Designing a minibinder for a mitochondrial transcription termination factor family protein

The target was a mitochondrial transcription termination factor family protein from the flowering-plant group Pentapetalae, possibly a single domain of it. Its site was a mostly helical surface with nonpolar and charged side chains, which the 63-residue binder faced with its first and third helices. All structures and effects described here were predicted, and none was measured.

Target sequence: MLKKCKRLEGVQRERACENWDYLKSIGIQERKLPSIVVKCPKILTLHLDEKLIPMVQCLATLGTKPREVASAITKFPHILSHSVEEKLCPLLAFFQALEVPEKQLGLSELDLQKVAVNFPEVLCRDVNKILRPNYTYLKGCGFEGGQIVALVTGYPPILIKSISNSLEPRIKFLVEEEIGVKAEDFKAKEYTL

Starting binder sequence: LERLKRYVKAFRDGAILVRRLVKNGMSKKQAFNEAVKKYGDKLSPKMLIKFKDFLREELKMLN

Here is the predicted structure of the unmutated complex.
């Protein structure tokens, strides 16, 4: 296993073993760890005390249960490779300020907990390069302020989907057919048949 | 992680402030400066740089 990896230096090997054991200790099944590492090899080289533990604790502090944290990490392990404050702060602030007129709130803490548990890939995307362009596109479609919040709350991945390949065709179809646009219209079910 | 919540609050409130100030007629430059003045001392030097970038992008969306 890890001890047989000839490409790891002694310090990196010790760190990899510590990180592997830590991931087991937070409830990730050992049989799942190889696939997690294949998806995100950086996990085994991260500093345990400065990177891994703080991010796991941050996810737990969002109000997620231990099983939910382990599940989210298994689903999208890249979340662990990011800096807590540099990555999550602007992203959480963006969602909380989304379409806030002075007396209307964006996504709640409960909504953000659901994003972390159900759609962890959203937490890994760049706010300025991905989330803001998608939000700007939705604003340009003529949705009222409350409609965009409802779409994002109902299906957060709408902010990370390809505009040209996913959002635009669906929105144009729904508008042309006078069907109306809801969060359900963007859910992955229609793609995975 | 109490610190993350303080930073998120500052970023959120800063974004809301610049939107309100510009909507009420203040220039983007003045609104940026007001938000940095009001919230910037609550942030580490590194996070202050991120906050300024965050505000610049917020102000771009107001076109």
């Amino acid at each position: 296993m890890l001890k047989k990896c000839k490409r790891l230096e002694g310090v990196q090997r010790e760190r990899a073993c510590e990180n592997w054991d830590y991931l087991k200790s937070i409830g990730i099944q050992e049989r799942k760890l190889p696939s997690i590492v294949v998806k995100c090899p950086k996990i085994l080289t991260l500093h345990l005390d400065e990177k891994l533990i703080p991010m796991v604790q941050c996810l737990a502090t969002l109000g997620t249960k231990p099983r939910e944290v382990a599940s989210a990490i298994t689903k999208f392990p890249h979340i662990l490779s990011h800096s807590v404050e540099e990555k999550l702060c602007p992203l959480l602030a963006f969602f909380q300020a989304l379409e806030v007129p002075e007396k209307q709130l964006g996504l709640s803490e409960l909504d953000l907990q659901k994003v972390a548990v159900n759609f962890p890939e959203v937490l890994c995307r760049d706010v300025n390069k991905i989330l803001r362009p998608n939000y700007t596109y939705l604003k340009g479609c003529g949705f009222e302020g409350g409609q965009i919040v409802a779409l994002v709350t109902g299906y957060p991945p709408i902010l990370i989907k390809s505009i040209s390949n996913s959002l635009e065709p669906r929105i144009k179809f729904l508008v042309e057919e006078e069907i109306g646009v809801k969060a359900e219209d963007f859910k992955a079910k229609e793609y995975t048949l | 992680l109490e610190r993350l919540k303080r930073y998120v609050k500052a970023f959120r409130d800063g974004a809301i402030l610049v939107r309100r100030l510009v909507k009420n007629g203040m220039s983007k430059k003045q609104a940026f400066n007001e938000a940095v003045k009001k919230y910037g001392d609550k942030l580490s030097p590194k996070m202050l740089i991120k906050f300024k970038d965050f505000l610049r992008e917020e102000l771009k969306m107001l076109n």

Each candidate was built on and compared with the template, the best design up to that point. Target residues appear as a letter and number, such as C89, and binder residues by their position.

The first candidate changed L to Y at position 4 and R to W at position 12, both in helix 1. The leucine had touched V84 and C89, while the arginine lay along A93, Q96 and A97 and hydrogen-bonded to Q96. Together the changes sharply decreased predicted affinity. No reliable binding arrangement emerged, so crowding by either ring was only a possible explanation.

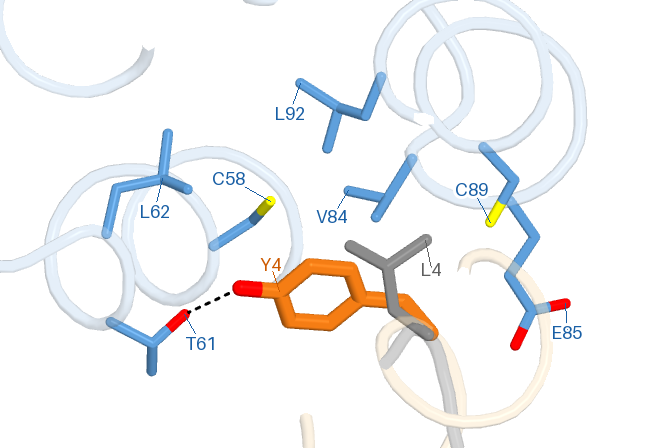
L to Y at position 4 near V84, E85 and C89, with the old side chain gray, the new one orange and target residues blue. Here and below, any dashes link polar atoms that lie close in one sampled model; the text goes by what most predictions agree on, which may be fewer bonds.

In helix 3, K to I at position 50 replaced a lysine resting against E86. With this introduced, predicted affinity rose, and the candidate became the template. Isoleucine also touched E86, so the contacts did not explain the gain. The lysine had formed no salt bridge, and an uncharged side chain may have been easier to bury there.

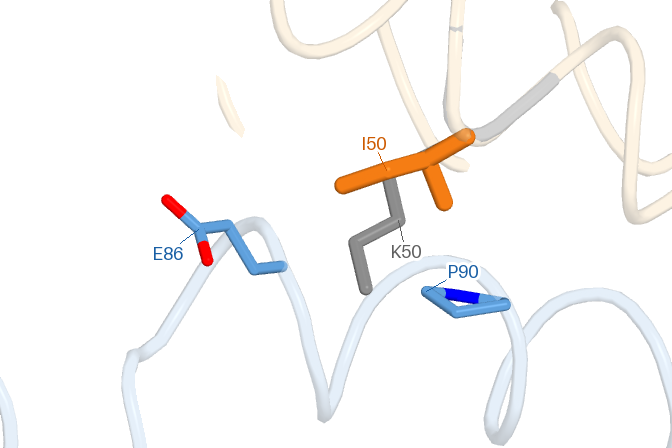
K to I at position 50, with E86 and P90.

Next came R to Y at position 12, the partner of Q96, and M to Y at position 47, where methionine in helix 3 touched E85 and C89. The target was predicted to be bound less well than by the template. The tyrosines kept only part of the old packing, and both the Q96 hydrogen bond and position 3's salt bridge to E85 disappeared. New contacts with V100 and P90 suggested that the rings had shifted the binder.

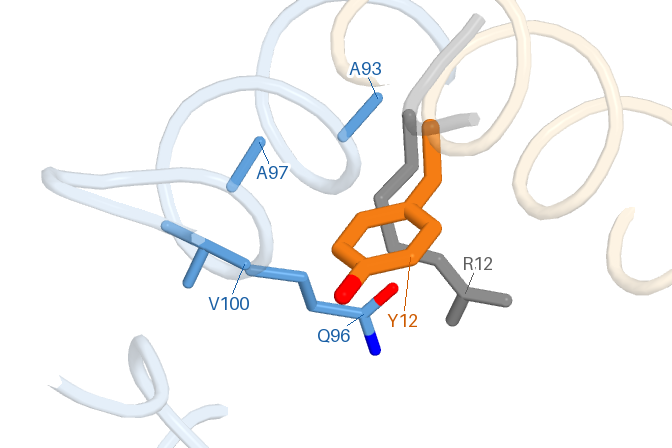
R to Y at position 12, with A93, Q96, A97 and V100.

R to Q at position 3, in helix 1, replaced the arginine paired with E85. For predicted binding this was roughly neutral, and the template stayed. Glutamine only grazed E85, suggesting that the salt bridge contributed little, as is common for exposed charge pairs.

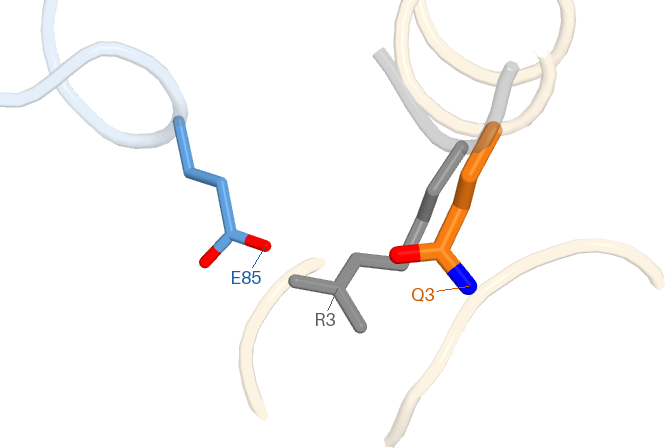
R to Q at position 3, with E85.

Another candidate changed K to L at position 46 and M to L at position 61, both in helix 3. The lysine had formed a salt bridge with E86, and the methionine had touched R132 and Y135. The pair greatly decreased predicted affinity, leaving no dependable placement on the target. Leucine cannot pair with an acid, which may have mattered, but neither change was tested alone.

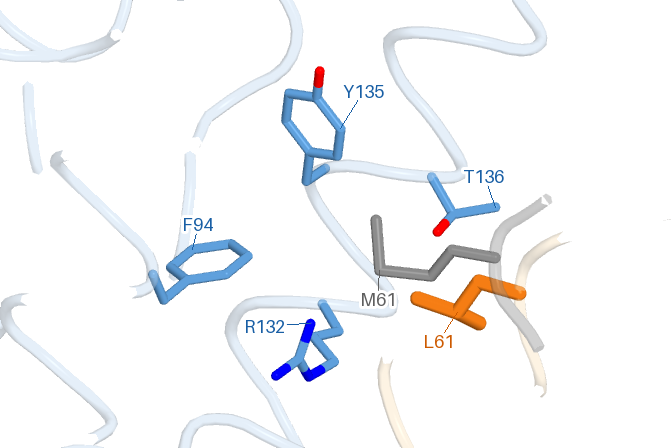
M to L at position 61, with F94, R132, Y135 and T136.

L to F at position 1, a loop residue against Q57, C58 and T61, accompanied R to Q at position 12, beside A93, Q96 and A97. With these introduced, predicted affinity fell steeply. Phenylalanine retained only C58 and glutamine only A93. The shorter side chain at position 12 probably could not reach Q96 as arginine had, though either change could have caused the decline.

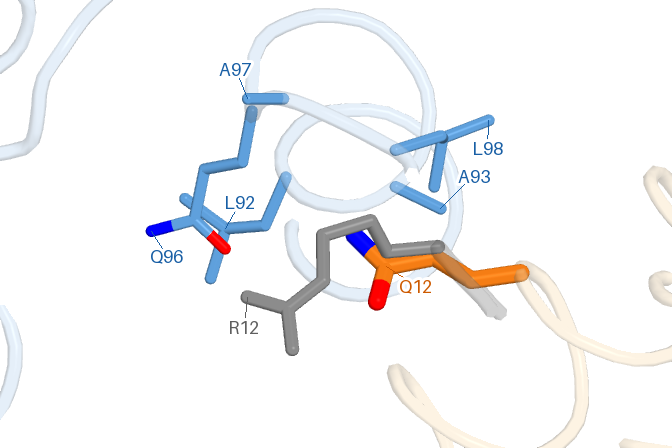
R to Q at position 12, with A93, Q96 and A97.

M to T at position 61 shortened the side chain lying against R132 and Y135. The target was predicted to be bound about as well as by the template, which was retained. Threonine still met R132 but not Y135, so the longer reach seemed dispensable.

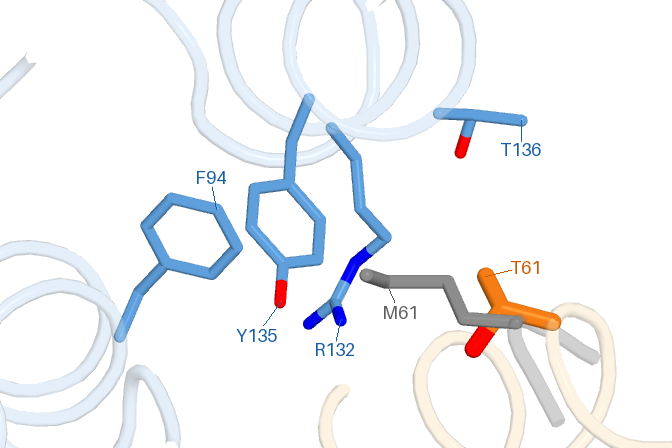
M to T at position 61, with R132 and Y135.

L to S at position 1 was combined with K to R at position 5, in helix 1. The leucine had contacted Q57, C58 and T61, whereas the lysine scarcely reached T61. For predicted binding the pair was strongly beneficial, and this candidate became the template. Position 1 now made a backbone hydrogen bond to T61, and the arginine formed a salt bridge with E109. Arginine's long reach plausibly gave the helix an extra anchor, but the credit could not be divided between the changes.

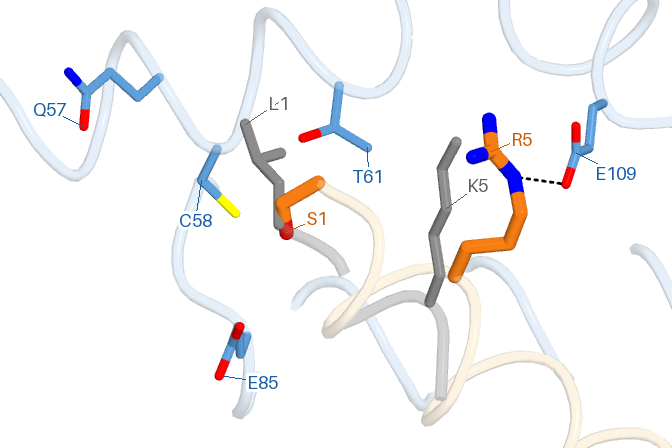
L to S at position 1 and K to R at position 5, with T61, E85 and E109.

R to L at position 19, in helix 1, came with I to F at position 50. In this template the arginine hydrogen-bonded to the backbone of A97 and paired with E99, and the isoleucine touched E86 and P90. The changes markedly decreased predicted affinity, and the binder could not be placed reliably. Leucine can make neither polar interaction, a plausible cost, although the phenylalanine may also have contributed.

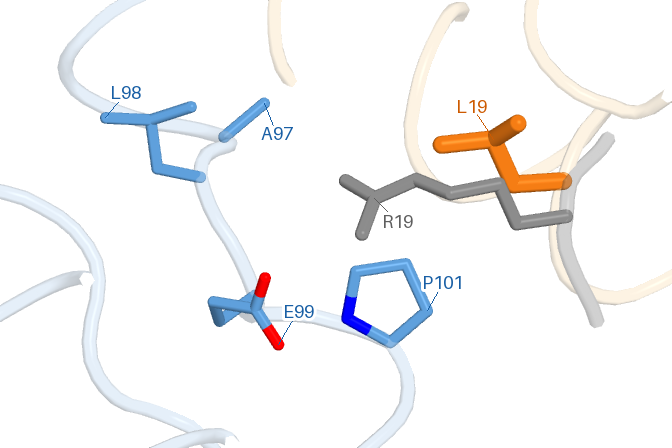
R to L at position 19, with A97 and E99.

R to H at position 5 replaced the partner of E109, while E to T at position 57 altered a helix 3 residue against N128 and R132. With both introduced, predicted affinity fell. Threonine kept those neighbors and added a hydrogen bond to N128, but the shorter, mostly uncharged histidine only brushed T61 and E109. The lost salt bridge was the likelier cause.

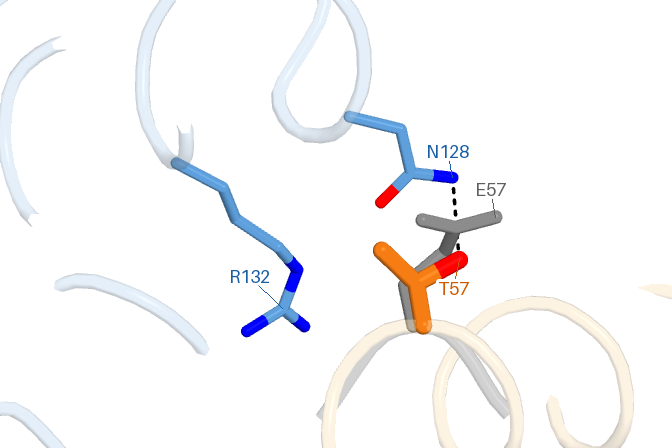
E to T at position 57, with N128 and R132.

I to Y at position 50 revisited the residue beside E86 and P90. The target was expected to be bound about as well as by the template, and isoleucine was kept. Tyrosine touched only E86, and position 1 lost its hydrogen bond to T61. Position 50 apparently had room for a ring, which cast further suspicion on the earlier change at position 19.

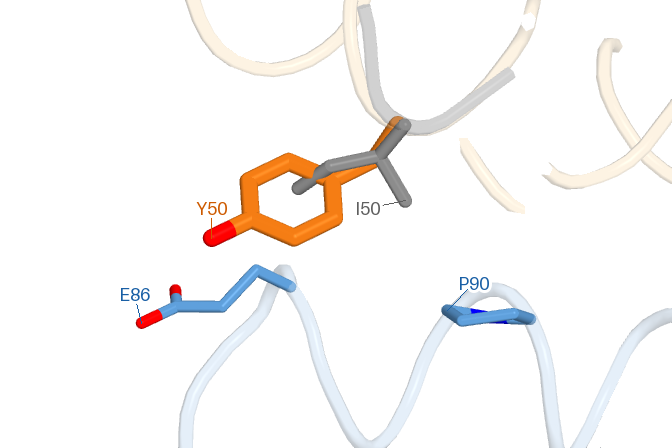
I to Y at position 50, with E86 and P90.

I to L at position 50, again beside E86 and P90, was paired with E to Y at position 57, against N128 and R132. For predicted binding the combination was detrimental. Leucine lost P90, tyrosine kept the glutamate's neighbors, and position 58 stopped packing against R132. Since the P90 contact had just proved expendable, removing an acid near the positive R132 may have mattered more.

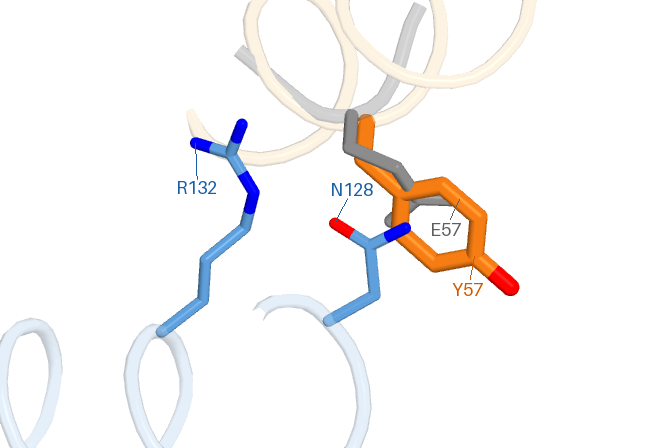
E to Y at position 57, with N128 and R132.

F to Y at position 11 and F to L at position 54 altered the central rings of helices 1 and 3. Both had covered P90 and A93, the former also touching C89 and the latter F94. These changes severely decreased predicted affinity. Tyrosine preserved the contacts, but leucine reached only P90. A gap over A93 and F94, a hydroxyl buried in a nonpolar patch, or both could have been responsible.

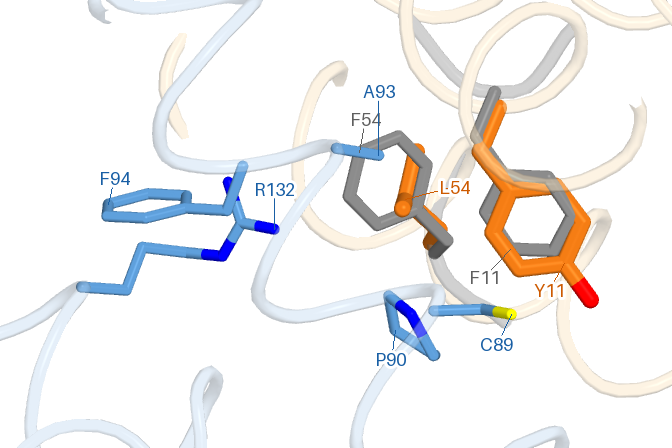
F to Y at position 11 and F to L at position 54, with C89, P90, A93 and F94.

M to I at position 47 replaced a side chain spanning E85, E86 and C89. With isoleucine introduced, predicted affinity dropped. It met the glutamates but missed C89, probably because it lacked methionine's length and flexibility.

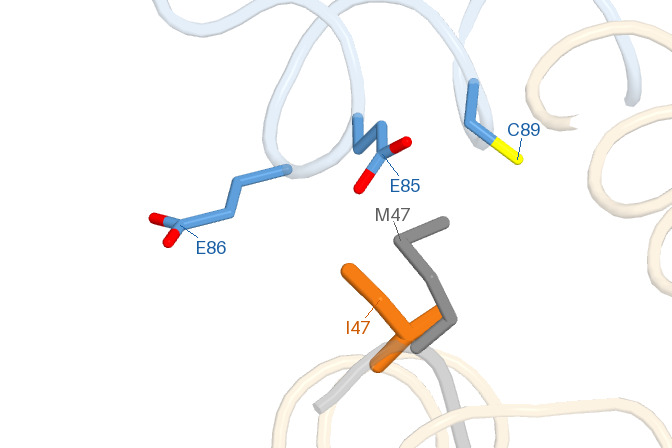
M to I at position 47, with E85, E86 and C89.

I to P at position 16, in helix 1, accompanied M to Y at position 61. The isoleucine had only skimmed A97, Q104 and L105, and the methionine had touched R132 and Y135. The target was predicted to be bound far worse than by the template. Proline grazed Q104, and tyrosine traded Y135 for T136. Helix 1 also lost its bonds to T61 and E109, consistent with proline distorting the helix, although that change was not isolated.

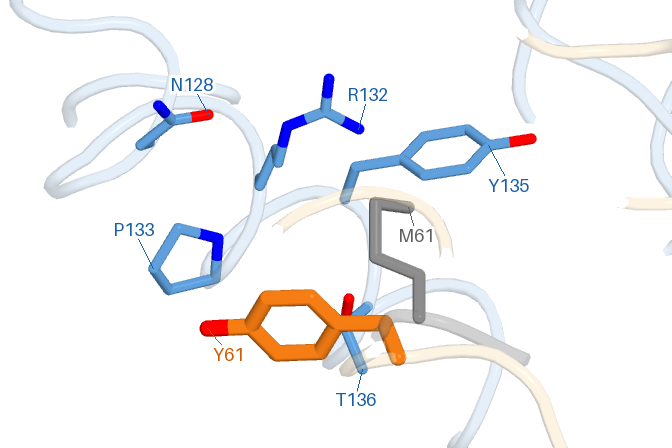
M to Y at position 61, with R132, Y135 and T136.

V to L at position 8, in helix 1, enlarged a residue seated against C89, L92 and A93. For predicted binding this was detrimental. Positions 4 and 8 both lost C89, and position 11 lost A93, suggesting that the extra bulk pushed the helix out of its close fit.

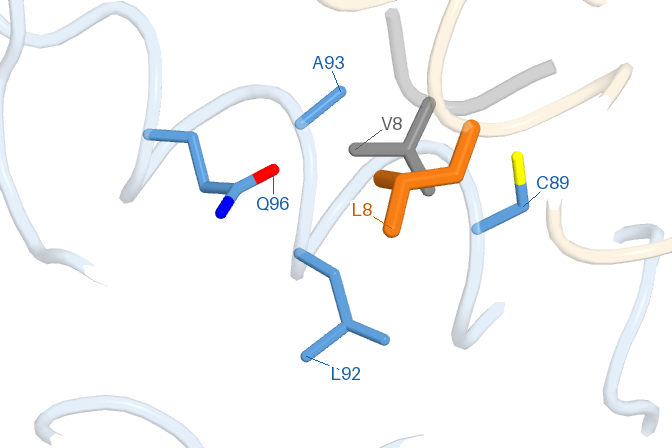
V to L at position 8, with C89, L92 and A93.

The best design overall carried L to S at position 1, K to R at position 5 and K to I at position 50. It was predicted to bind far better than the starting design, with a confidently modelled interface.

Final binder sequence: SERLRRYVKAFRDGAILVRRLVKNGMSKKQAFNEAVKKYGDKLSPKMLIIFKDFLREELKMLN

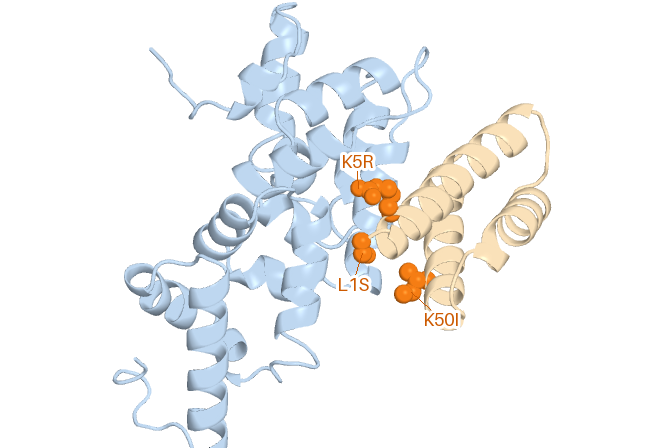
The final complex, with the target pale blue, the binder pale orange and side chains differing from the start as orange spheres.

The predictions favored a closely fitted nonpolar core over C89, P90, L92, A93 and F94. Single changes supported a small valine at position 8, a flexible methionine at 47, and isoleucine or tyrosine over lysine at 50. Paired changes argued, less directly, for keeping leucine at 4 and phenylalanine at 11 and 54.

Around that core, the predictions favored serine at position 1 together with arginine at 5 reaching E109. Again on paired evidence, they favored arginine at 12 for Q96, arginine at 19 for A97 and E99, lysine at 46 for E86, and glutamate at 57 near R132. Position 3 tolerated glutamine and position 61 threonine. The changes to avoid appeared to be extra bulk at 4 or 8, shorter side chains at 47 or 54, loss of those charged partners, and proline within helix 1.